# Mutating a minibinder against yeast YHL042W

The target was the putative uncharacterized protein YHL042W from Saccharomyces cerevisiae.

Target sequence, possibly a single domain: QEWFSFEMNRSCSMKVEHRMQFLSTIISEHQKSDVNCWDQIAKKMNVYLFEQKVSGSDVFFLDGADCERFFERNFLRYLPSRKSSHPDLPIAELLPYIRKADIACAGKQLI

Starting binder sequence: MMKTLEEVVREYERDLAGLSPAERREAAEIELEMVRTMRRGKSEENEREVQRLFVEASERLGGRAAKKVLLHAMQQ

Modelled complex:
Amino acid sequence: QEWFSFEMNRSCSMKVEHRMQFLSTIISEHQKSDVNCWDQIAKKMNVYLFEQKVSGSDVFFLDGADCERFFERNFLRYLPSRKSSHPDLPIAELLPYIRKADIACAGKQLI
Amino acid sequence: MMKTLEEVVREYERDLAGLSPAERREAAEIELEMVRTMRRGKSEENEREVQRLFVEASERLGGRAAKKVLLHAMQQ
């Protein structure tokens, strides 16, 4: 009867290529726009994940806030400047892209 | 124990007041289809259909509406 476990299962279901797509989407959407665009990122990722057949009714992002929280909790926490409790990024190849995504987001909190 | 279309539309008059009456009816139809799909049982096919319906709601009605539709379906 358990249909949804959003908080726990998304991280388990996304493979390296899906995580790369997520970071790339964050980078490209913020390069196109002067404002924070997390709702648009969530929408694009939900279509992508469905098309890639990433399994489960609980892997999609509910909204932009959910998407931004996922980025913060599963990617940004591994940056050296933000290390708190997780010294090793599980996939070291992601670190340069996490830095790029962080930079792309950081300048958009105008207004 | 499924709600009728009109019962769901009435709930959306409050929860999705920003949508037009036609859009609220579309949201209600999607909610009911989600509920029917969920009641068929949890399977890979049915999980994909719920995912498809969420994407459809988001594309047609916007992300805020899609979230409300899903949360309502989960409560049935």

Nothing was measured in the laboratory; all structures and effects on binding are a model's predictions.

## Step 1: E59→Y

The mutation E59→Y, in binder helix 3, brought a large predicted loss against the starting design, the first baseline. The glutamate had only grazed target V47, whereas the tyrosine lay against target K43. Binder E47 and V50 also let go of the target loop around S57, so accommodating the bulky ring may have disturbed the fit farther along the helix.

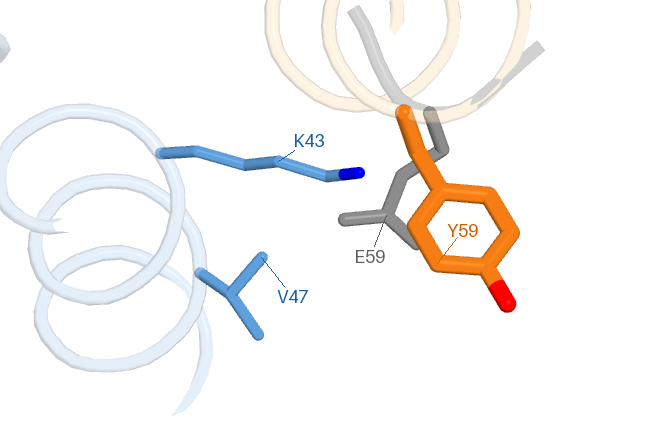
Binder E59→Y, with the old side chain in gray, the new one in orange, and target K43 and V47 in blue. Here and below, any dashes link polar atoms that lie close in one sampled model; only those that persist from model to model count as bonds in the text.

## Step 2: N46→V + F54→W

With N46→V + F54→W in helix 3, the design ranked far worse. Binder N46 had brushed target W3, and F54 had rested on target F60 and L62. Afterward the binder could not be placed reliably. Tryptophan may have been too large for that hydrophobic patch, but neither mutation was tried alone.

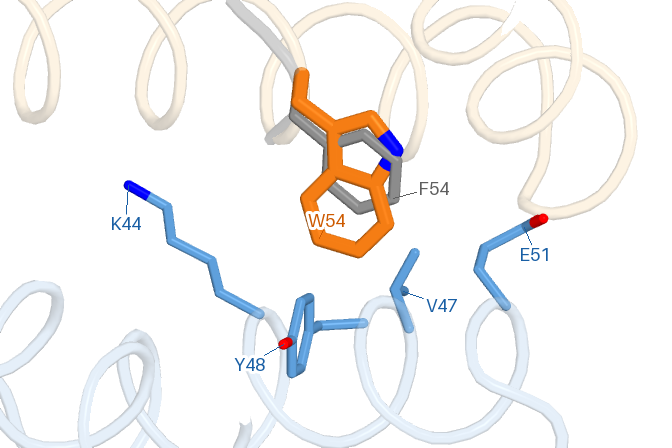
F54→W, with the old binder overlaid on the new pose, and target K44, V47, Y48 and E51.

## Step 3: K42→V

A large predicted loss followed K42→V, in the loop before binder helix 3. Valine still touched target W3 but lacked the lysine's hydrogen bond to the backbone of target E2. Binder R48 also lost its bond to the target F50 backbone. This position probably needed a long, polar side chain.

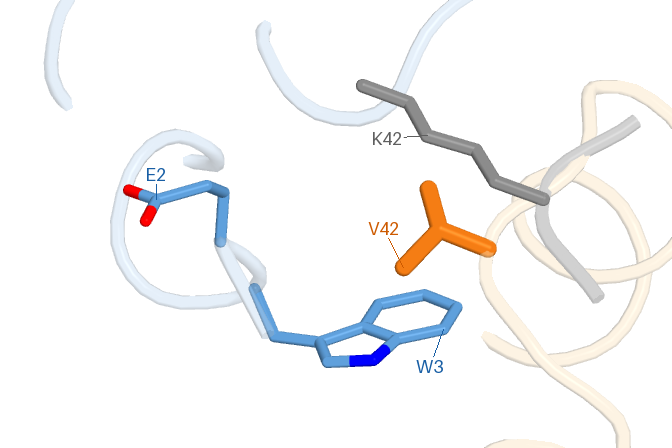
K42→V beside target E2 and W3.

## Step 4: M38→L

M38→L, in helix 2, ranked worse, leaving the starting design as the baseline. Methionine had reached both W3 and F4 of the target, while the shorter, branched leucine reached only W3. Losing F4 may explain the result, although several neighboring contacts shifted too.

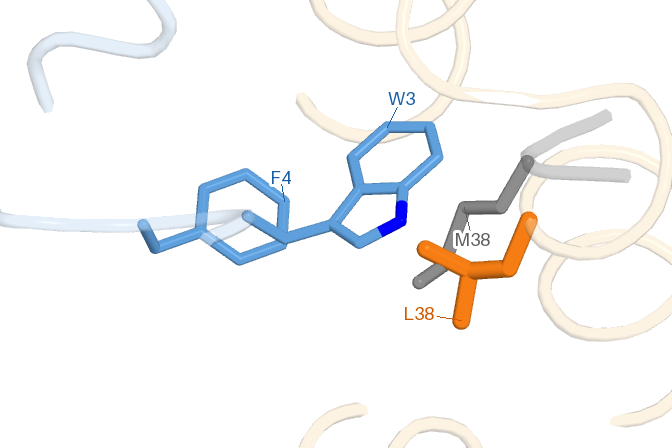
M38→L beside target W3 and F4.

## Step 5: G63→V

G63→V, in helix 4, gave a predicted gain and entered the baseline. Glycine, having no side chain, had made no lasting contact; valine settled against target K43 and D63. Binder V55 and E59 also met target V47, and binder R64 met target D39. Valine plausibly filled an empty space, and replacing flexible glycine may have steadied the helix.

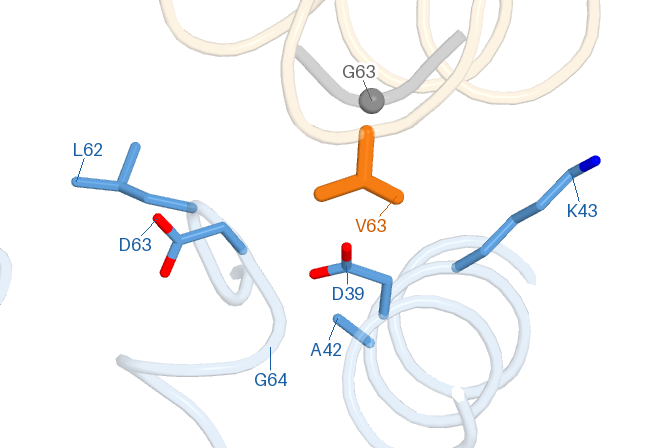
G63→V among target D39, K43, L62 and D63.

## Step 6: E47→N

Against this new baseline, E47→N in helix 3 ranked worse. Glutamate had leaned on target W3 and S57, whereas asparagine merely skimmed target G56, S57 and D58. Binder M38 and K42 lost target W3 as well, and K42 lost its bond to target E2, suggesting a looser hold on the target's N-terminus.

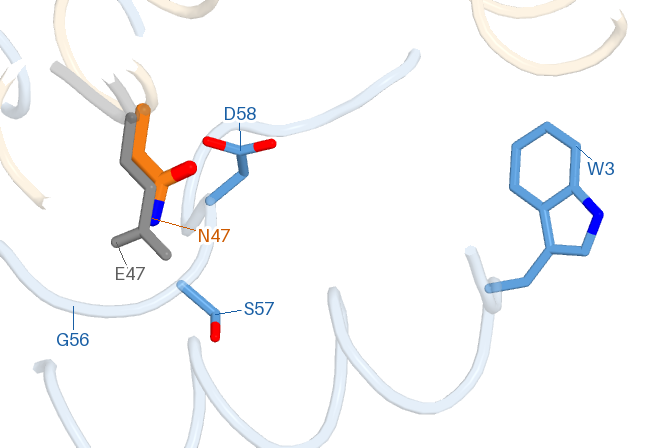
E47→N near target W3, G56, S57 and D58.

## Step 7: M74→D

The ranking hardly moved with M74→D in helix 4, and the mutation was not kept. Aspartate preserved the contact with target F4 and added a hydrogen bond to the target Q1 backbone. Other contacts came and went, possibly cancelling out. A hydrophobic side chain did not appear essential here.

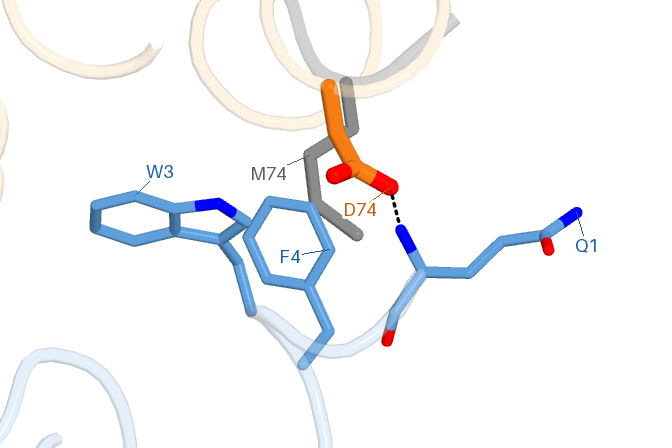
M74→D with target Q1, W3 and F4.

## Step 8: V50→I

V50→I, in helix 3, ranked about level with the baseline and was set aside. Valine had touched target W3 and F4, but isoleucine, despite its extra carbon, touched only W3. A larger side chain need not cover more of the target.

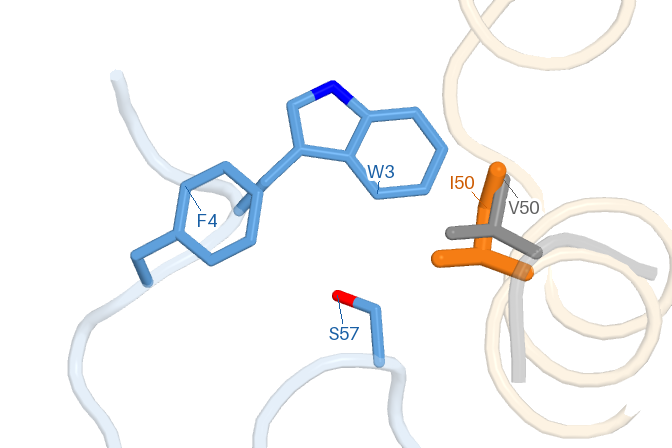
V50→I with target W3, F4 and S57.

## Step 9: E47→H + M74→Q

Combining E47→H + M74→Q, in helices 3 and 4, produced a predicted loss. Histidine retained target W3 and S57, and glutamine retained target F4, so the local contacts did not explain it. Farther away, binder R48 lost its bond to the target F50 backbone, and binder R64 left target D39. Either mutation could have contributed.

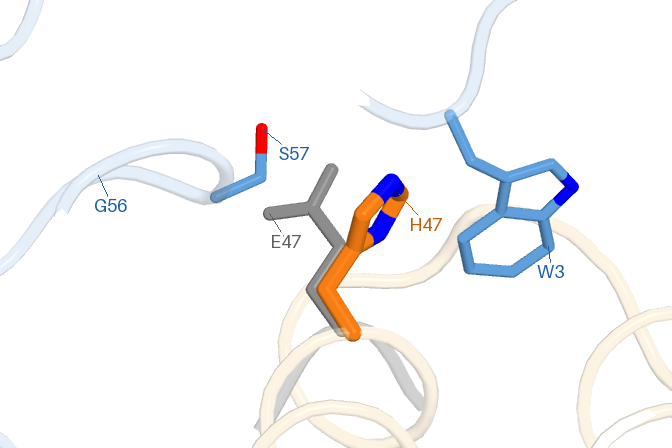
E47→H near target W3, G56 and S57.

## Step 10: V55→I

V55→I, in helix 3, ranked better and was carried forward with V63. Valine had sat against target N46 and V47; isoleucine kept both and extended to target F50. The added carbon probably improved the hydrophobic fit along this target helix, even though binder E59 lost target V47 and binder R64 lost target D39.

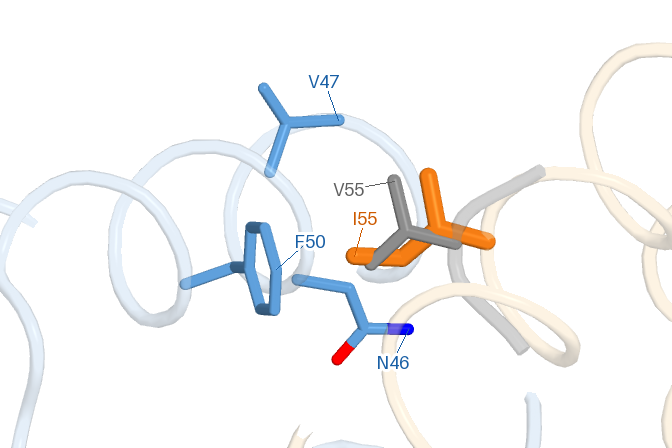
V55→I against target N46, V47 and F50.

## Step 11: E47→I + L70→I

Neither a predicted gain nor a loss came from E47→I + L70→I, so the baseline stood. In helix 3, binder residue 47 spread from target W3 onto F4 and S57 as well. In helix 4, residue 70 traded target F60 for F61. Binder Q51 and R52 lost target F60 and F50, respectively, perhaps offsetting the additions.

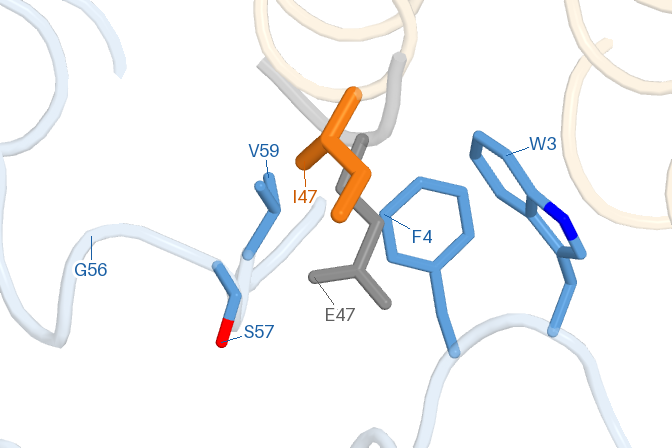
E47→I among target W3, F4, S57 and V59.

## Step 12: E47→I + M74→Q

The pair E47→I + M74→Q ranked about the same as the baseline and was dropped. Isoleucine added target S57 to the existing W3 contact. Glutamine lay against target W3 instead of F4 and hydrogen-bonded to the backbone of both. Such bonds replace bonds to water, which may be why they added little.

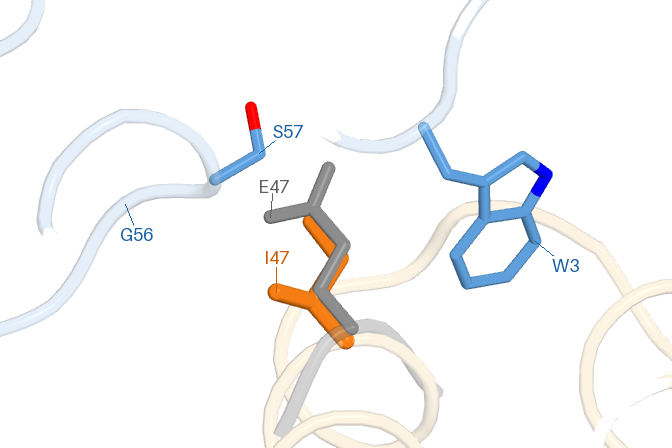
E47→I near target W3, G56 and S57.

## Step 13: Q51→R + H72→K

Q51→R + H72→K yielded a slight predicted gain, and both joined the baseline. In helix 3, arginine kept glutamine's contacts with target F50 and F60, reached target F4, and hydrogen-bonded to the backbone of target V54 and V59. Its long stem suits aromatic neighbors, while its tip can donate bonds to carbonyls. Binder residue 72, in helix 4, had no consistent contact before or after, but the effects of the two mutations were not separated.

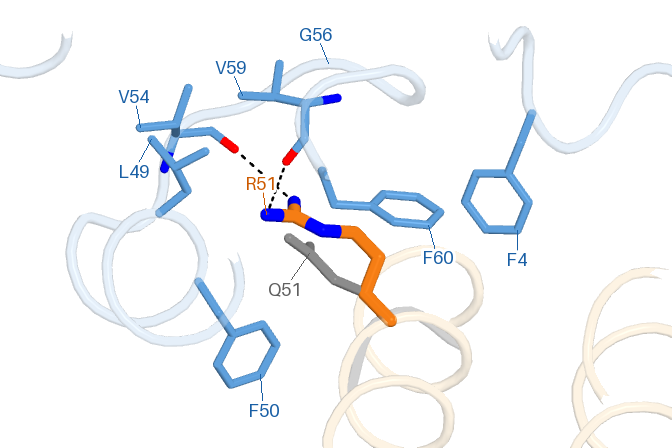
Q51→R among target F4, F50, V54, V59 and F60.

## Step 14: E47→D

Shortening the helix 3 acid with E47→D left the ranking essentially unchanged, and glutamate stayed. Aspartate held target W3 and added S57. Binder K42 gained a salt bridge with target E2 and a bond to target S57, but gave up target W3 and the E2 backbone, apparently an even trade.

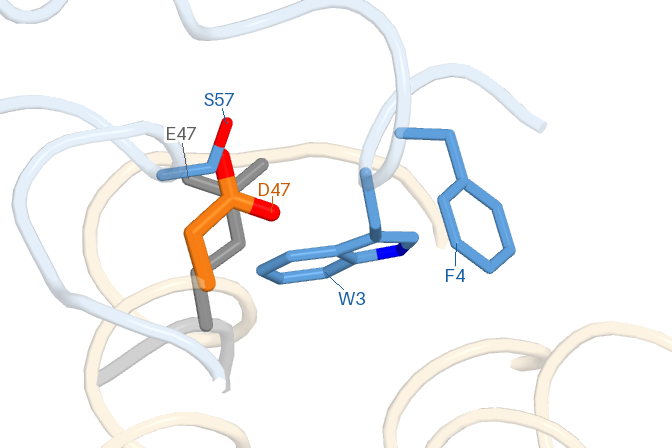
E47→D beside target W3, F4 and S57.

## Step 15: R51→M

R51→M ranked on a par with the baseline, which kept its arginine. Methionine remained against target F50 and F60, exchanged target F4 for N46, and lacked arginine's hydrogen bonds. Those bonds therefore looked dispensable, though new ones from binder E44 and E47 may have compensated.

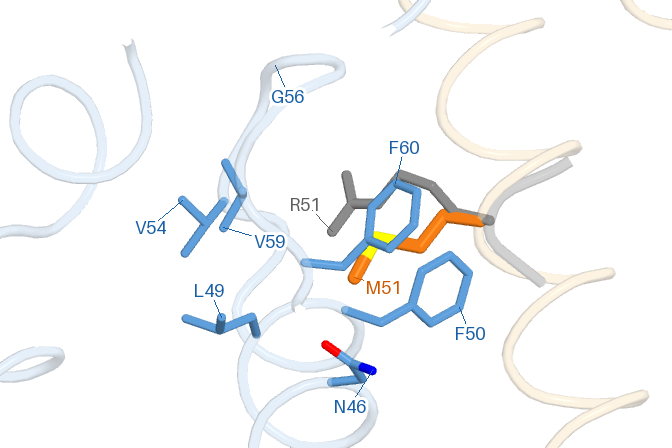
R51→M among target N46, F50, V54, V59 and F60.

## Step 16: E47→H + Q75→A

No appreciable predicted change accompanied E47→H + Q75→A, and neither was retained. Histidine kept target W3, bonded to its backbone and added target S57, while binder K42 lost its bond to target E2, perhaps balancing this. Binder residue 75, at the end of helix 4, had no stable contact in either form.

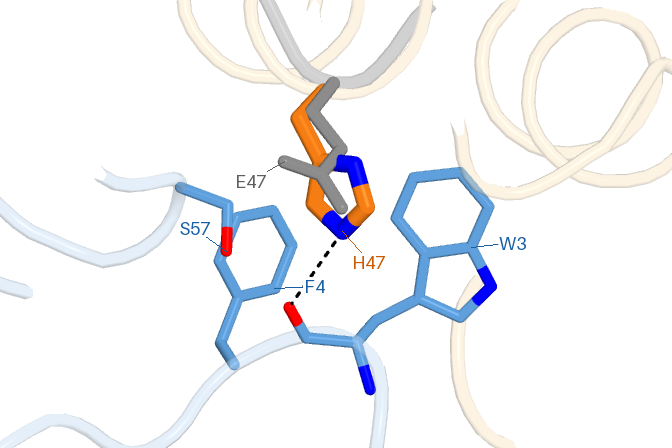
E47→H beside target W3, F4 and S57.

## Step 17: M38→L

Repeated on the current baseline, M38→L ranked about the same and was not adopted. Both side chains touched only target W3. Unlike in step 4, methionine had no contact with target F4 to lose, which may explain why the same mutation now cost so little.

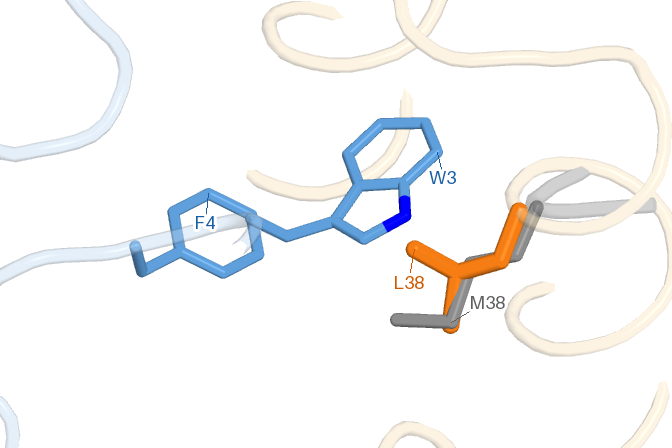
M38→L with target W3 and F4.

## The final design: Q51→R + V55→I + G63→V + H72→K

The best design was the baseline set in step 13. It ranked far better than the start, and its interface was predicted with confidence.

Final binder sequence: MMKTLEEVVREYERDLAGLSPAERREAAEIELEMVRTMRRGKSEENEREVRRLFIEASERLGVRAAKKVLLKAMQQ

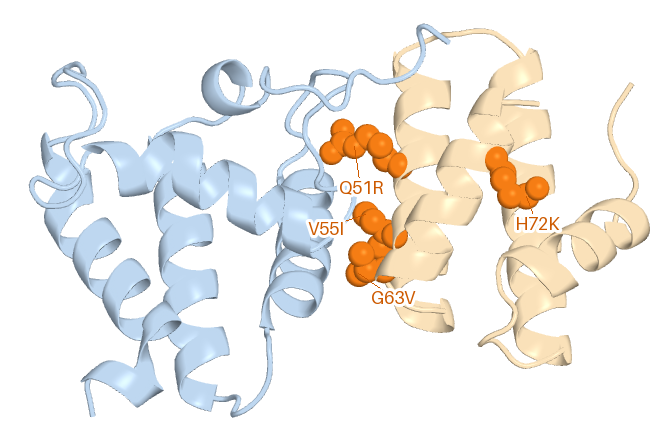
The final complex, with the target in pale blue, the binder in pale orange, and side chains that differ from the start as orange spheres.

## What this target wants from a binder

The predictions most clearly favored branched hydrophobic side chains at two binder positions: isoleucine at 55, against target N46, V47 and F50, and valine at 63, against target D39, K43 and D63. Nearby, binder F54 and L70 covered target F60, while the positive charges of binder R64 and K67 paired with target D39 and D63. Binder R48 and R52 flanked target F50. Position 51 suited a long side chain spanning target F50 and F60, with arginine and methionine ranking alike.

At the target's N-terminus, the predictions favored keeping binder M38, K42 and E47 around target W3, with the lysine bonded to target E2. Binder position 47 tolerated aspartate and position 74 tolerated a charge, but no design mutated at either ranked better.

The predictions disfavored tyrosine at binder position 59, valine at 42, asparagine at 47, and the pairs N46→V + F54→W and E47→H + M74→Q. Leucine at 38 was disfavored only in the design where methionine still reached target F4.